Designing a nanobody against the Prp protease of Enterocloster lavalensis

How do you grip a surface that is both greasy and charged? Our target is the ribosomal-processing cysteine protease Prp from Enterocloster lavalensis. Its site, built from strands and loops, places a tyrosine, a valine and an isoleucine among lysines, arginines and an aspartate, so a binder has to cover the nonpolar groups without stranding the charges. Every structure and binding effect here is a computed estimate, untested by experiment.

Here is the target: MTCVTIRCKDGYAKVCITGHAGYGYANGLPVGHDIVCSAISMLGQTLVQRMMEMSECKKIVLNMLKCNSGVISFSAIARNDSVAELETTLRTIGTGFQLLSIAHSDYVRGGCWIRGKNSGIVYAWNSNDSRERPWKGEADEKNDQTEPENV

And here is our starting nanobody: QVQLVESGGGLAKPGGSLRLSCVATGTTYKVILMGWYRQAPGKDRELVAEIFLNGVTFYADSVKGRFTISRDDAKNAVYLQMSDLKSEDTAVYYCNIRLVDEEDDDFKVSNYWGQGTRVTVSS

Predicted complex (target, then binder):
Amino acid sequence: MTCVTIRCKDGYAKVCITGHAGYGYANGLPVGHDIVCSAISMLGQTLVQRMMEMSECKKIVLNMLKCNSGVISFSAIARNDSVAELETTLRTIGTGFQLLSIAHSDYVRGGCWIRGKNSGIVYAWNSNDSRERPWKGEADEKNDQTEPENV
Amino acid sequence: QVQLVESGGGLAKPGGSLRLSCVATGTTYKVILMGWYRQAPGKDRELVAEIFLNGVTFYADSVKGRFTISRDDAKNAVYLQMSDLKSEDTAVYYCNIRLVDEEDDDFKVSNYWGQGTRVTVSS
């Protein structure tokens, strides 16, 4: 089981991709024929590569907590001018994982929560609940509350 | 609640120096990005400098080499050391901070702006 968590709001992101799909093993496939594992690896590697490129261009500060066998975990802080680029990058990768979680629900699960400050757009999915879940901690109440506005 | 207290503005002569300070109070949250912006009369607000939690900095081209941003995390403070001041630096200077409250695998982000401190550079 691969677990994917992508959270991004107002130029701050946390990403955690852990575990392995087990698809090839469960279906008796040779090493290198696991289509689910290959898809996860490509999405994960593409994400890490793009984050490193944005960091080299000084668009984000990347805090790579772990990047080893079976784990990708990091946080990122975007410059105010690069918030949209970070959000779009994470949304694209999140869409890829959403498609995998639909097609291979026994092997890929997780959620993606992305909110743009200026766009007002919420991109969200959660494989354990078909209903969109509210973003945690956006208001004094514990439910679907508006994010506090800058004064 | 969160309050930003700005200080250090005032009148300077060309070639002079000023040091701006901004202290955030009323929060225990992590300050992940701090910055200074300025707005001259009749112009749009523009970025002057930013500093990230890990100490990485960014400067506008117009101030690069003359201004230095720094932060003191124990005080939740950000500073702008302004040197070789020019008349073009005359503006109201605003502090901006981005806070993160982290809990398990989730987080809340908030942005705050200071009230502004006036800098006037004139002979």

We number sequentially along each chain, without an antibody numbering scheme. At the outset, the nanobody's CDR3 lies along the target's R7 to K14, its CDR2 covers the target's V61 and I77 to R79, and I32 of its CDR1 sits between them. Each step mutates the best design so far.

Step 1. Incorporating I32L and F107R is predicted to reduce affinity sharply. The binder's I32 packs against the target's Y12 and I77, while F107, in CDR3, covers the target's R7, C8, Y12, A13 and K14. The variant has no reliable modelled placement. An arginine between two positive target side chains plausibly meets repulsion, though the leucine may contribute. We keep the starting design.

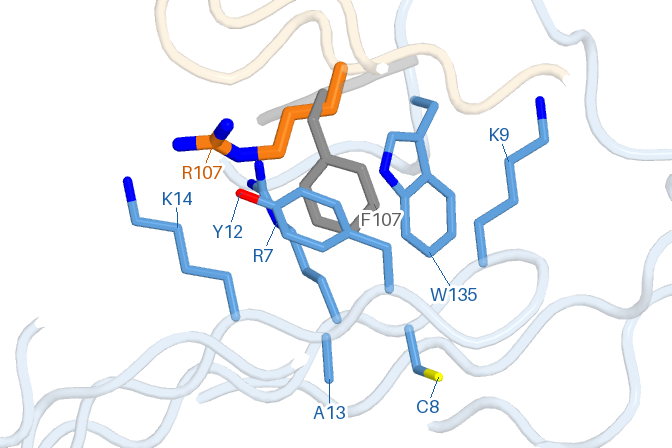
F107R near the target's R7, Y12 and K14, with the old side chain gray, the new one orange and target residues blue. Here and below, any dashes link polar atoms that lie close in one sampled model; the description keeps to bonds found in a majority of the models.

Step 2. Relative to the best design so far, combining F52Q, D105E, F107W and K108Y seems, in the model, to strongly disfavor complex formation. In CDR2, F52 lies on the target's V61, I77, A78 and R79. In CDR3, D105 makes a backbone hydrogen bond to the target's R7, and K108 has no lasting partner. No dependable complex emerges. Losing the ring at 52 is one suspect among several, and we keep nothing.

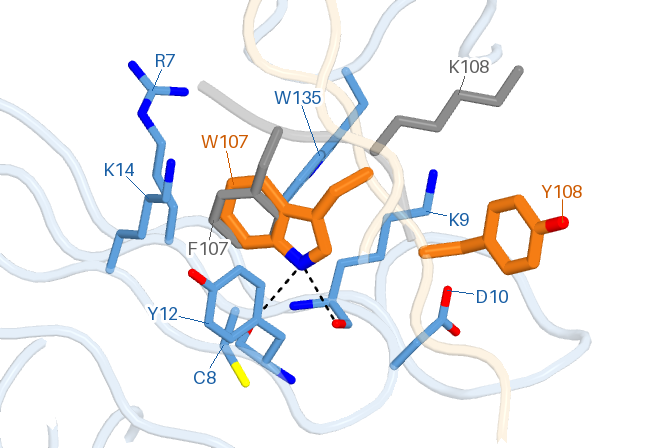
F107W and K108Y beside the target's R7, K9, Y12 and K14.

Step 3. The pair I32V and F107W is worth a look, because it is predicted to impair binding. The shorter V32 still touches the target's I77 but no longer reaches Y12. Tryptophan covers much the same patch as phenylalanine, exchanging the target's A13 for K9. The binder's R98 also loses its hydrogen bond to the target's G11 backbone, and the binder's D106 stops packing on R7. The fit looks looser, so we set both aside.

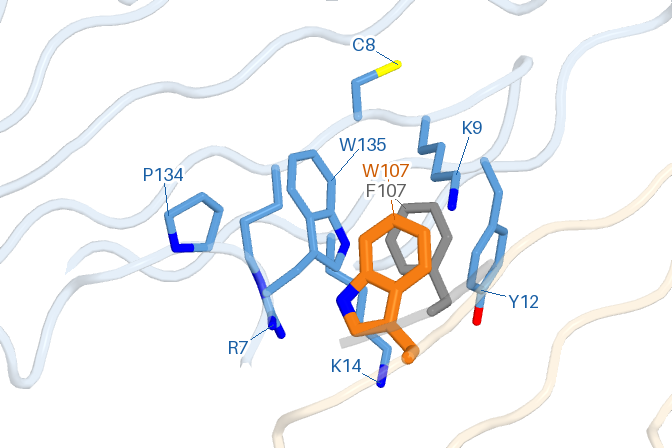
F107W among the target's R7, C8, K9, Y12 and K14.

Step 4. The CDR3 set E103D, F107Y, N111K and Y112Q appears detrimental to predicted binding. Y107 adds hydrogen bonds to the target's backbone at R7 and Y12, and another from its own backbone to K9, but gives up packing on C8 and A13. The binder's D106 again stops packing on R7, and the other mutated positions touch the target lightly at most. These contacts do not clearly explain the decline, but extra hydrogen bonds are evidently no guarantee. The starting design stays.

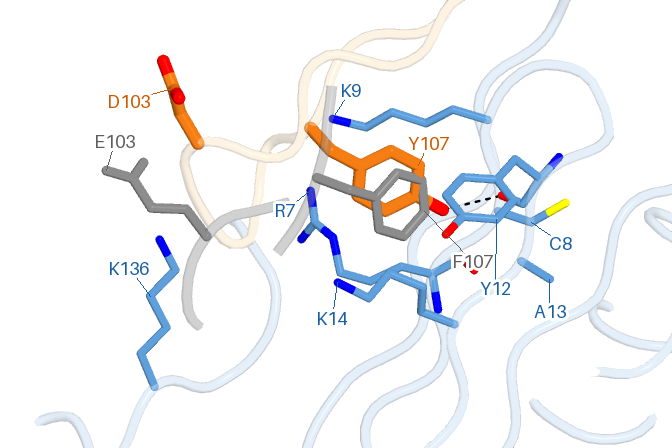
F107Y and E103D, with the target's R7, K9, Y12 and K14.

Step 5. For the variant with V56I, F58Y, R98Y and F107I, the predicted strength of binding shrinks greatly. In CDR2, V56 rests on the target's V61 and F58 on its R79. In CDR3, R98 hydrogen-bonds to the target's N80 and the backbone of D10, G11 and A78. Tyrosine cannot offer arginine's spread of donors, which may be why no trustworthy pose remains, although the other mutations could share responsibility. We discard the set.

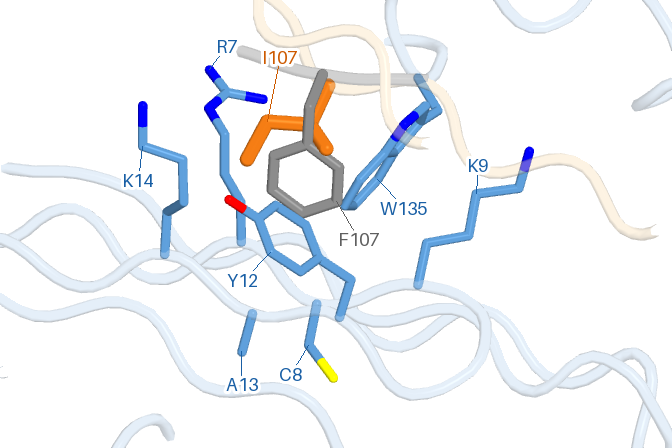
F107I, overlaid on the earlier design's pose, near the target's R7, Y12 and K14.

Step 6. With F58R and F107V, modelled binding deteriorates severely. The complex is too uncertain to read new contacts from. We can infer that the first mutation brings a positive charge toward the target's R79, where a ring packed, while the second offers less surface to its R7 and Y12. Neither is retained.

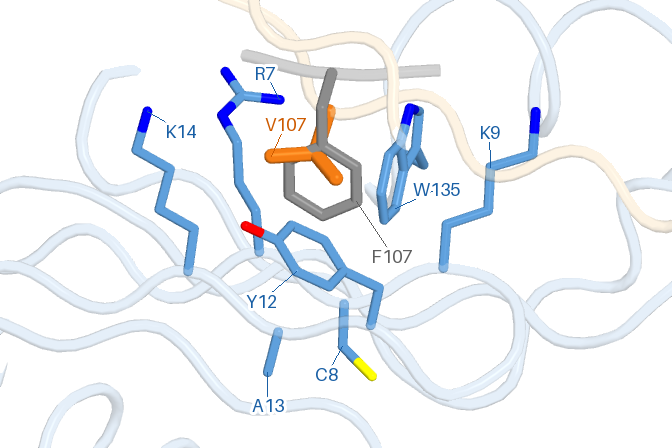
F107V beside the target's R7, C8, Y12 and K14.

Step 7. Incorporating L33R and F52Y is predicted to boost affinity. In CDR1, L33 only grazes the target's A78 and N80, whereas the long, polar R33 hydrogen-bonds to N80. Y52 keeps a ring on the target's V61 and I77 while releasing A78 and R79, and the binder's F58 now reaches V61. There are costs: the binder's N54 leaves V61, and R98 loses its bonds to the target's G11 and A78. The new hydrogen bond may help, but we cannot divide the credit. Both mutations enter the best design so far.

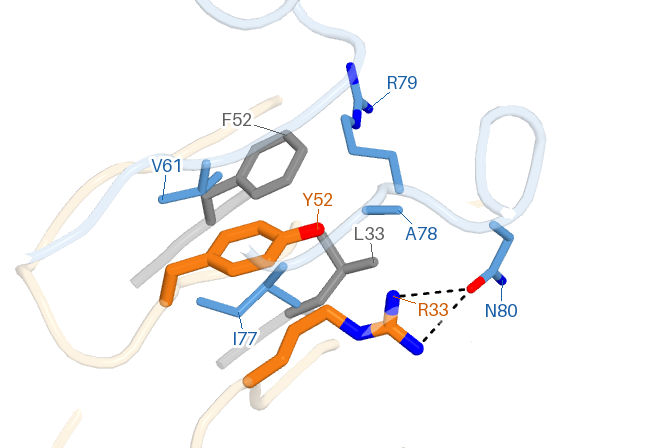
F52Y and L33R facing the target's V61, I77, A78, R79 and N80.

Step 8. Against this updated design, E50I, L53I, R98E and Y112F together seem to strongly disfavor complex formation in the model. The binder's E50, in CDR2, forms a salt bridge with the target's R79, and R98 now forms one with its D10. L53 packs on the target's N63, and Y112 is peripheral. The variant finds no convincing pose, plausibly because one charge pair is removed and the other becomes acid against acid. We carry none forward.

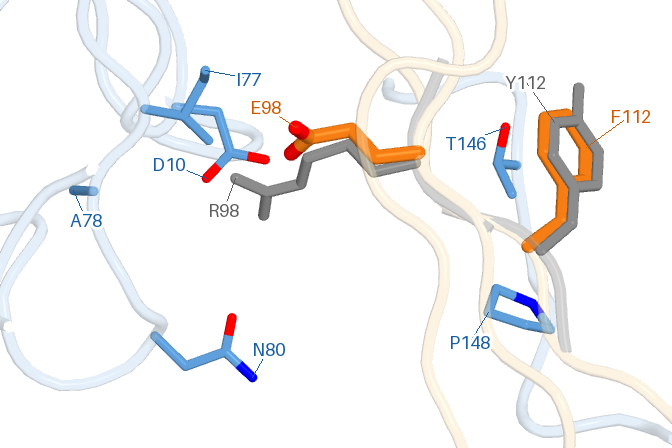
R98E and Y112F, overlaid on the earlier design's pose, with the target's D10, N80 and T146.

Step 9. The set Y52H, F58L, S110G and N111G deserves a look, because it greatly impairs predicted binding. The binder's Y52 and F58 together cover the target's V61, I77, K58 and R79, while S110 and N111 make little contact. The variant cannot be placed with confidence. Smaller side chains may leave that patch underfilled, and the glycines may loosen CDR3. Our design is unchanged.

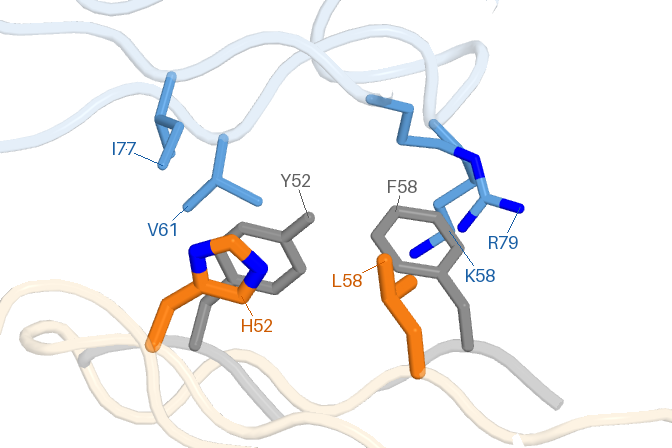
Y52H and F58L near the target's K58, V61, I77 and R79.

Step 10. Combining R33Y, Y52R, D106A and Y112F appears highly detrimental to computed binding. This replaces the binder's arginine that bonds to the target's N80, removes the acid of D106 that now pairs with the target's R115, and puts a charge where Y52 covers V61 and I77. No credible complex results. A charge on that nonpolar patch is probably costly, but it is not tested alone. We drop the set.

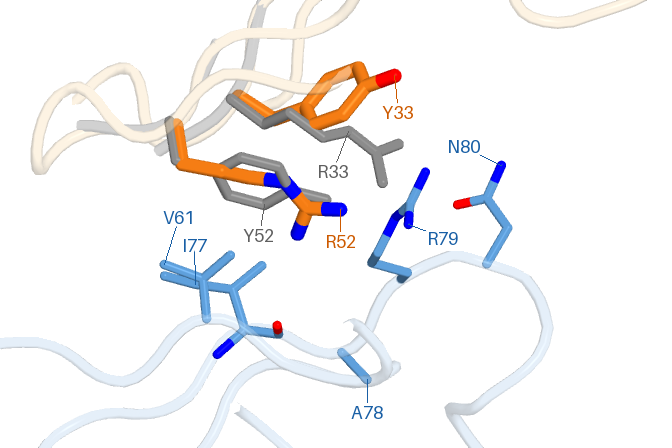
Y52R and R33Y, overlaid on the earlier design's pose, by the target's V61, I77 and N80.

Step 11. For the N54M and E102I variant, the expected strength of binding falls steeply. In CDR2, N54 hydrogen-bonds to the target's L62 backbone. In CDR3, E102 packs against and hydrogen-bonds to the target's Y12, and forms a salt bridge with K14. Nonpolar side chains cannot supply those polar links, which likely explains why the model finds no reliable arrangement. Both original residues stay.

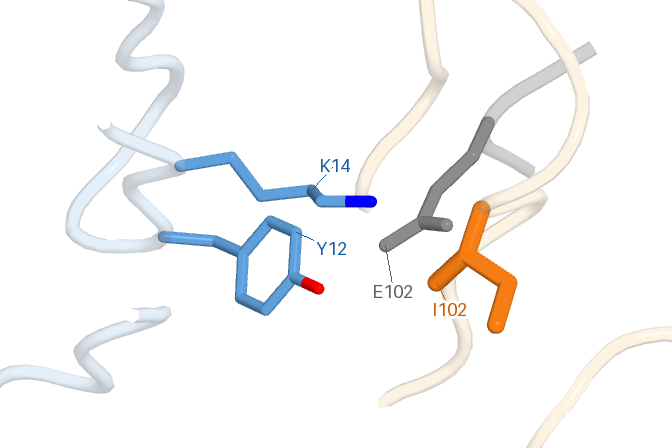
E102I, overlaid on the earlier design's pose, next to the target's Y12 and K14.

Step 12. After I32E and E50W, predicted binding deteriorates badly. The first mutation puts an acid where the binder packs on the target's Y12 and I77. The second puts a bulky ring where an acid pairs with the target's R79. The pose becomes uncertain, and either mismatch could be responsible. We keep neither.

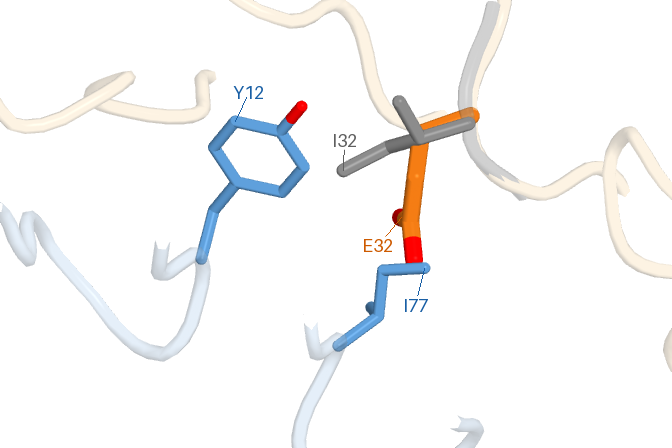
I32E, overlaid on the earlier design's pose, beside the target's Y12 and I77.

Step 13. Incorporating Y52N, F107I, K108R and N111D is expected to reduce affinity greatly. N52 holds the target's V61 but loses I77, and I107 holds its R7 and Y12 but loses K9 and K14. R108, like the lysine, has no steady partner, while D111 brings negative charge close to the target's D10. The binder's R33 and N54 gain hydrogen bonds to the target's A78 backbone and N63, respectively, but thinner packing and repulsion seem to outweigh them. We move on without these mutations.

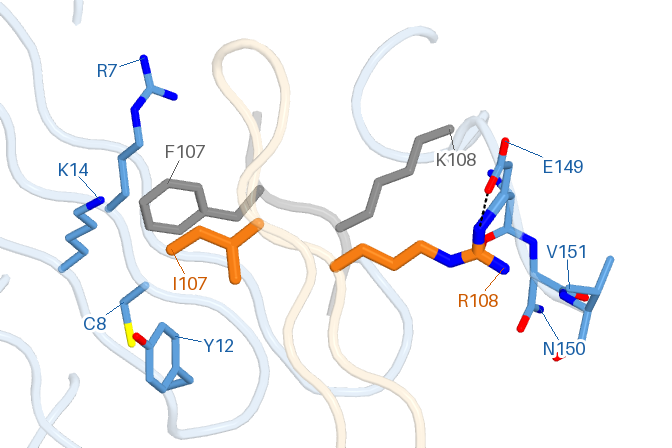
F107I and K108R, with the target's R7, C8, Y12 and K14.

Step 14. Relative to the best design so far, I32L, N54L, F58Q and R98H seem to heavily disfavor the modelled complex. Each alters a working contact: I32 with the target's Y12 and I77, N54 with its L62 backbone, F58 with its K58, V61 and R79, and R98 with its D10. Histidine, shorter and mostly neutral, probably cannot keep that salt bridge, but without a dependable pose we cannot assign blame. None is kept.

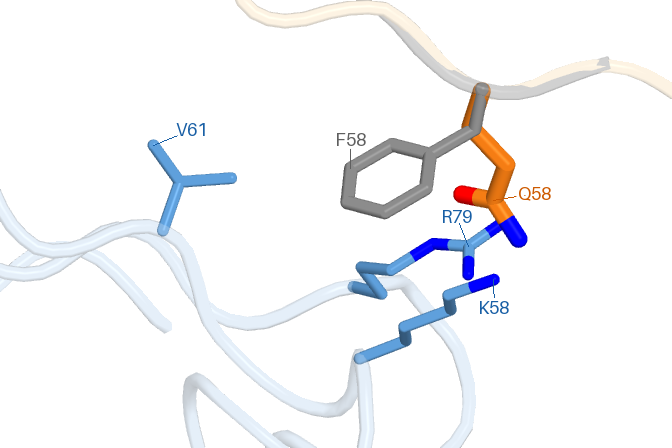
F58Q, overlaid on the earlier design's pose, near the target's K58, V61 and R79.

Step 15. The set L53I, L99D, D104E and K108E is worth a look, because it improves predicted binding. The pose shifts, and the binder's packing on the target's N63 gives way to light contact between I53 and both N63 and I77. In CDR3, previously unengaged positions now brush the target, E104 at R7 and E108 at K9, while D99 has no steady partner. A more negative loop may suit this positive stretch, even though the binder's K30 now approaches the target's K14. The contacts alone hardly explain the gain. We carry all four forward.

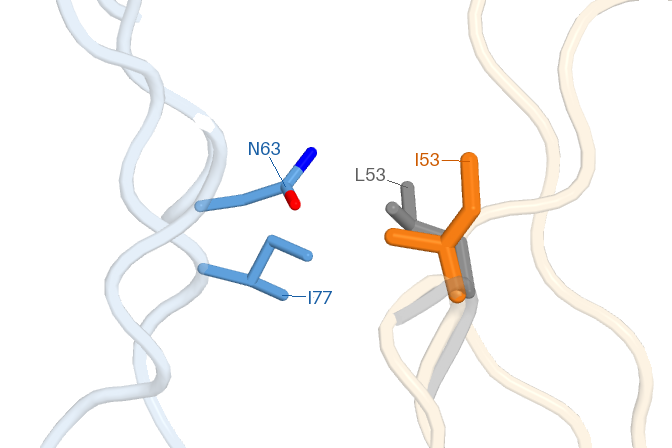
L53I beside the target's N63 and I77.

Step 16. Adding V31I, E103D, D106G and F107I appears inconsequential for predicted binding. The binder's positions 31 and 103 stay clear of the target, and G106 just brushes its R7, where D106 has no steady contact in this pose. I107 packs on the target's R7, K9 and Y12 but lets go of C8 and K14. So a ring at 107 seems dispensable in this setting, and F107I may not be what drives the losses in steps 5 and 13. With no gain, we keep the previous design.

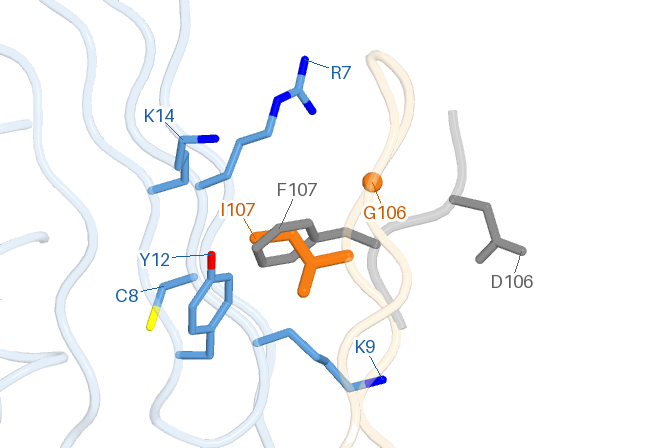
F107I and D106G near the target's R7, K9, Y12 and K14.

The overall best comes from step 15 and carries L33R, F52Y, L53I, L99D, D104E and K108E. Its interface is modelled with confidence, and it is predicted to bind far better than the start.

Here is its sequence: QVQLVESGGGLAKPGGSLRLSCVATGTTYKVIRMGWYRQAPGKDRELVAEIYINGVTFYADSVKGRFTISRDDAKNAVYLQMSDLKSEDTAVYYCNIRDVDEEEDDFEVSNYWGQGTRVTVSS

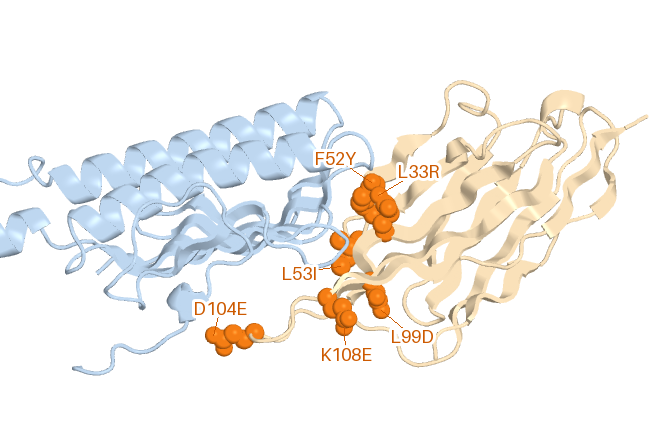
The whole final complex, with the target pale blue, the binder pale orange and side chains that differ from the start as orange spheres.

So what does this target want? Because the mutations come in groups, these preferences are inferences. The predictions favor nonpolar cover for the target's Y12, V61 and I77, supplied by the binder's I32, V56 and V100 and by aromatic rings at 52 and 58. At binder position 107 they favor phenylalanine across the target's R7 to K14 stretch, with isoleucine tolerated in one setting.

Around that packing, they favor matched polar partners: the binder's E50 for the target's R79, E102 for Y12 and K14, R98 for D10, R33 for N80, and N54 for the L62 backbone. Extra acids in CDR3, near the target's R7 and K9, may also help. They disfavor designs that put charge on the nonpolar patches, shrink the CDR2 rings, remove salt bridges, or set an acid beside the target's D10 or an arginine against its R7, K14 or R79.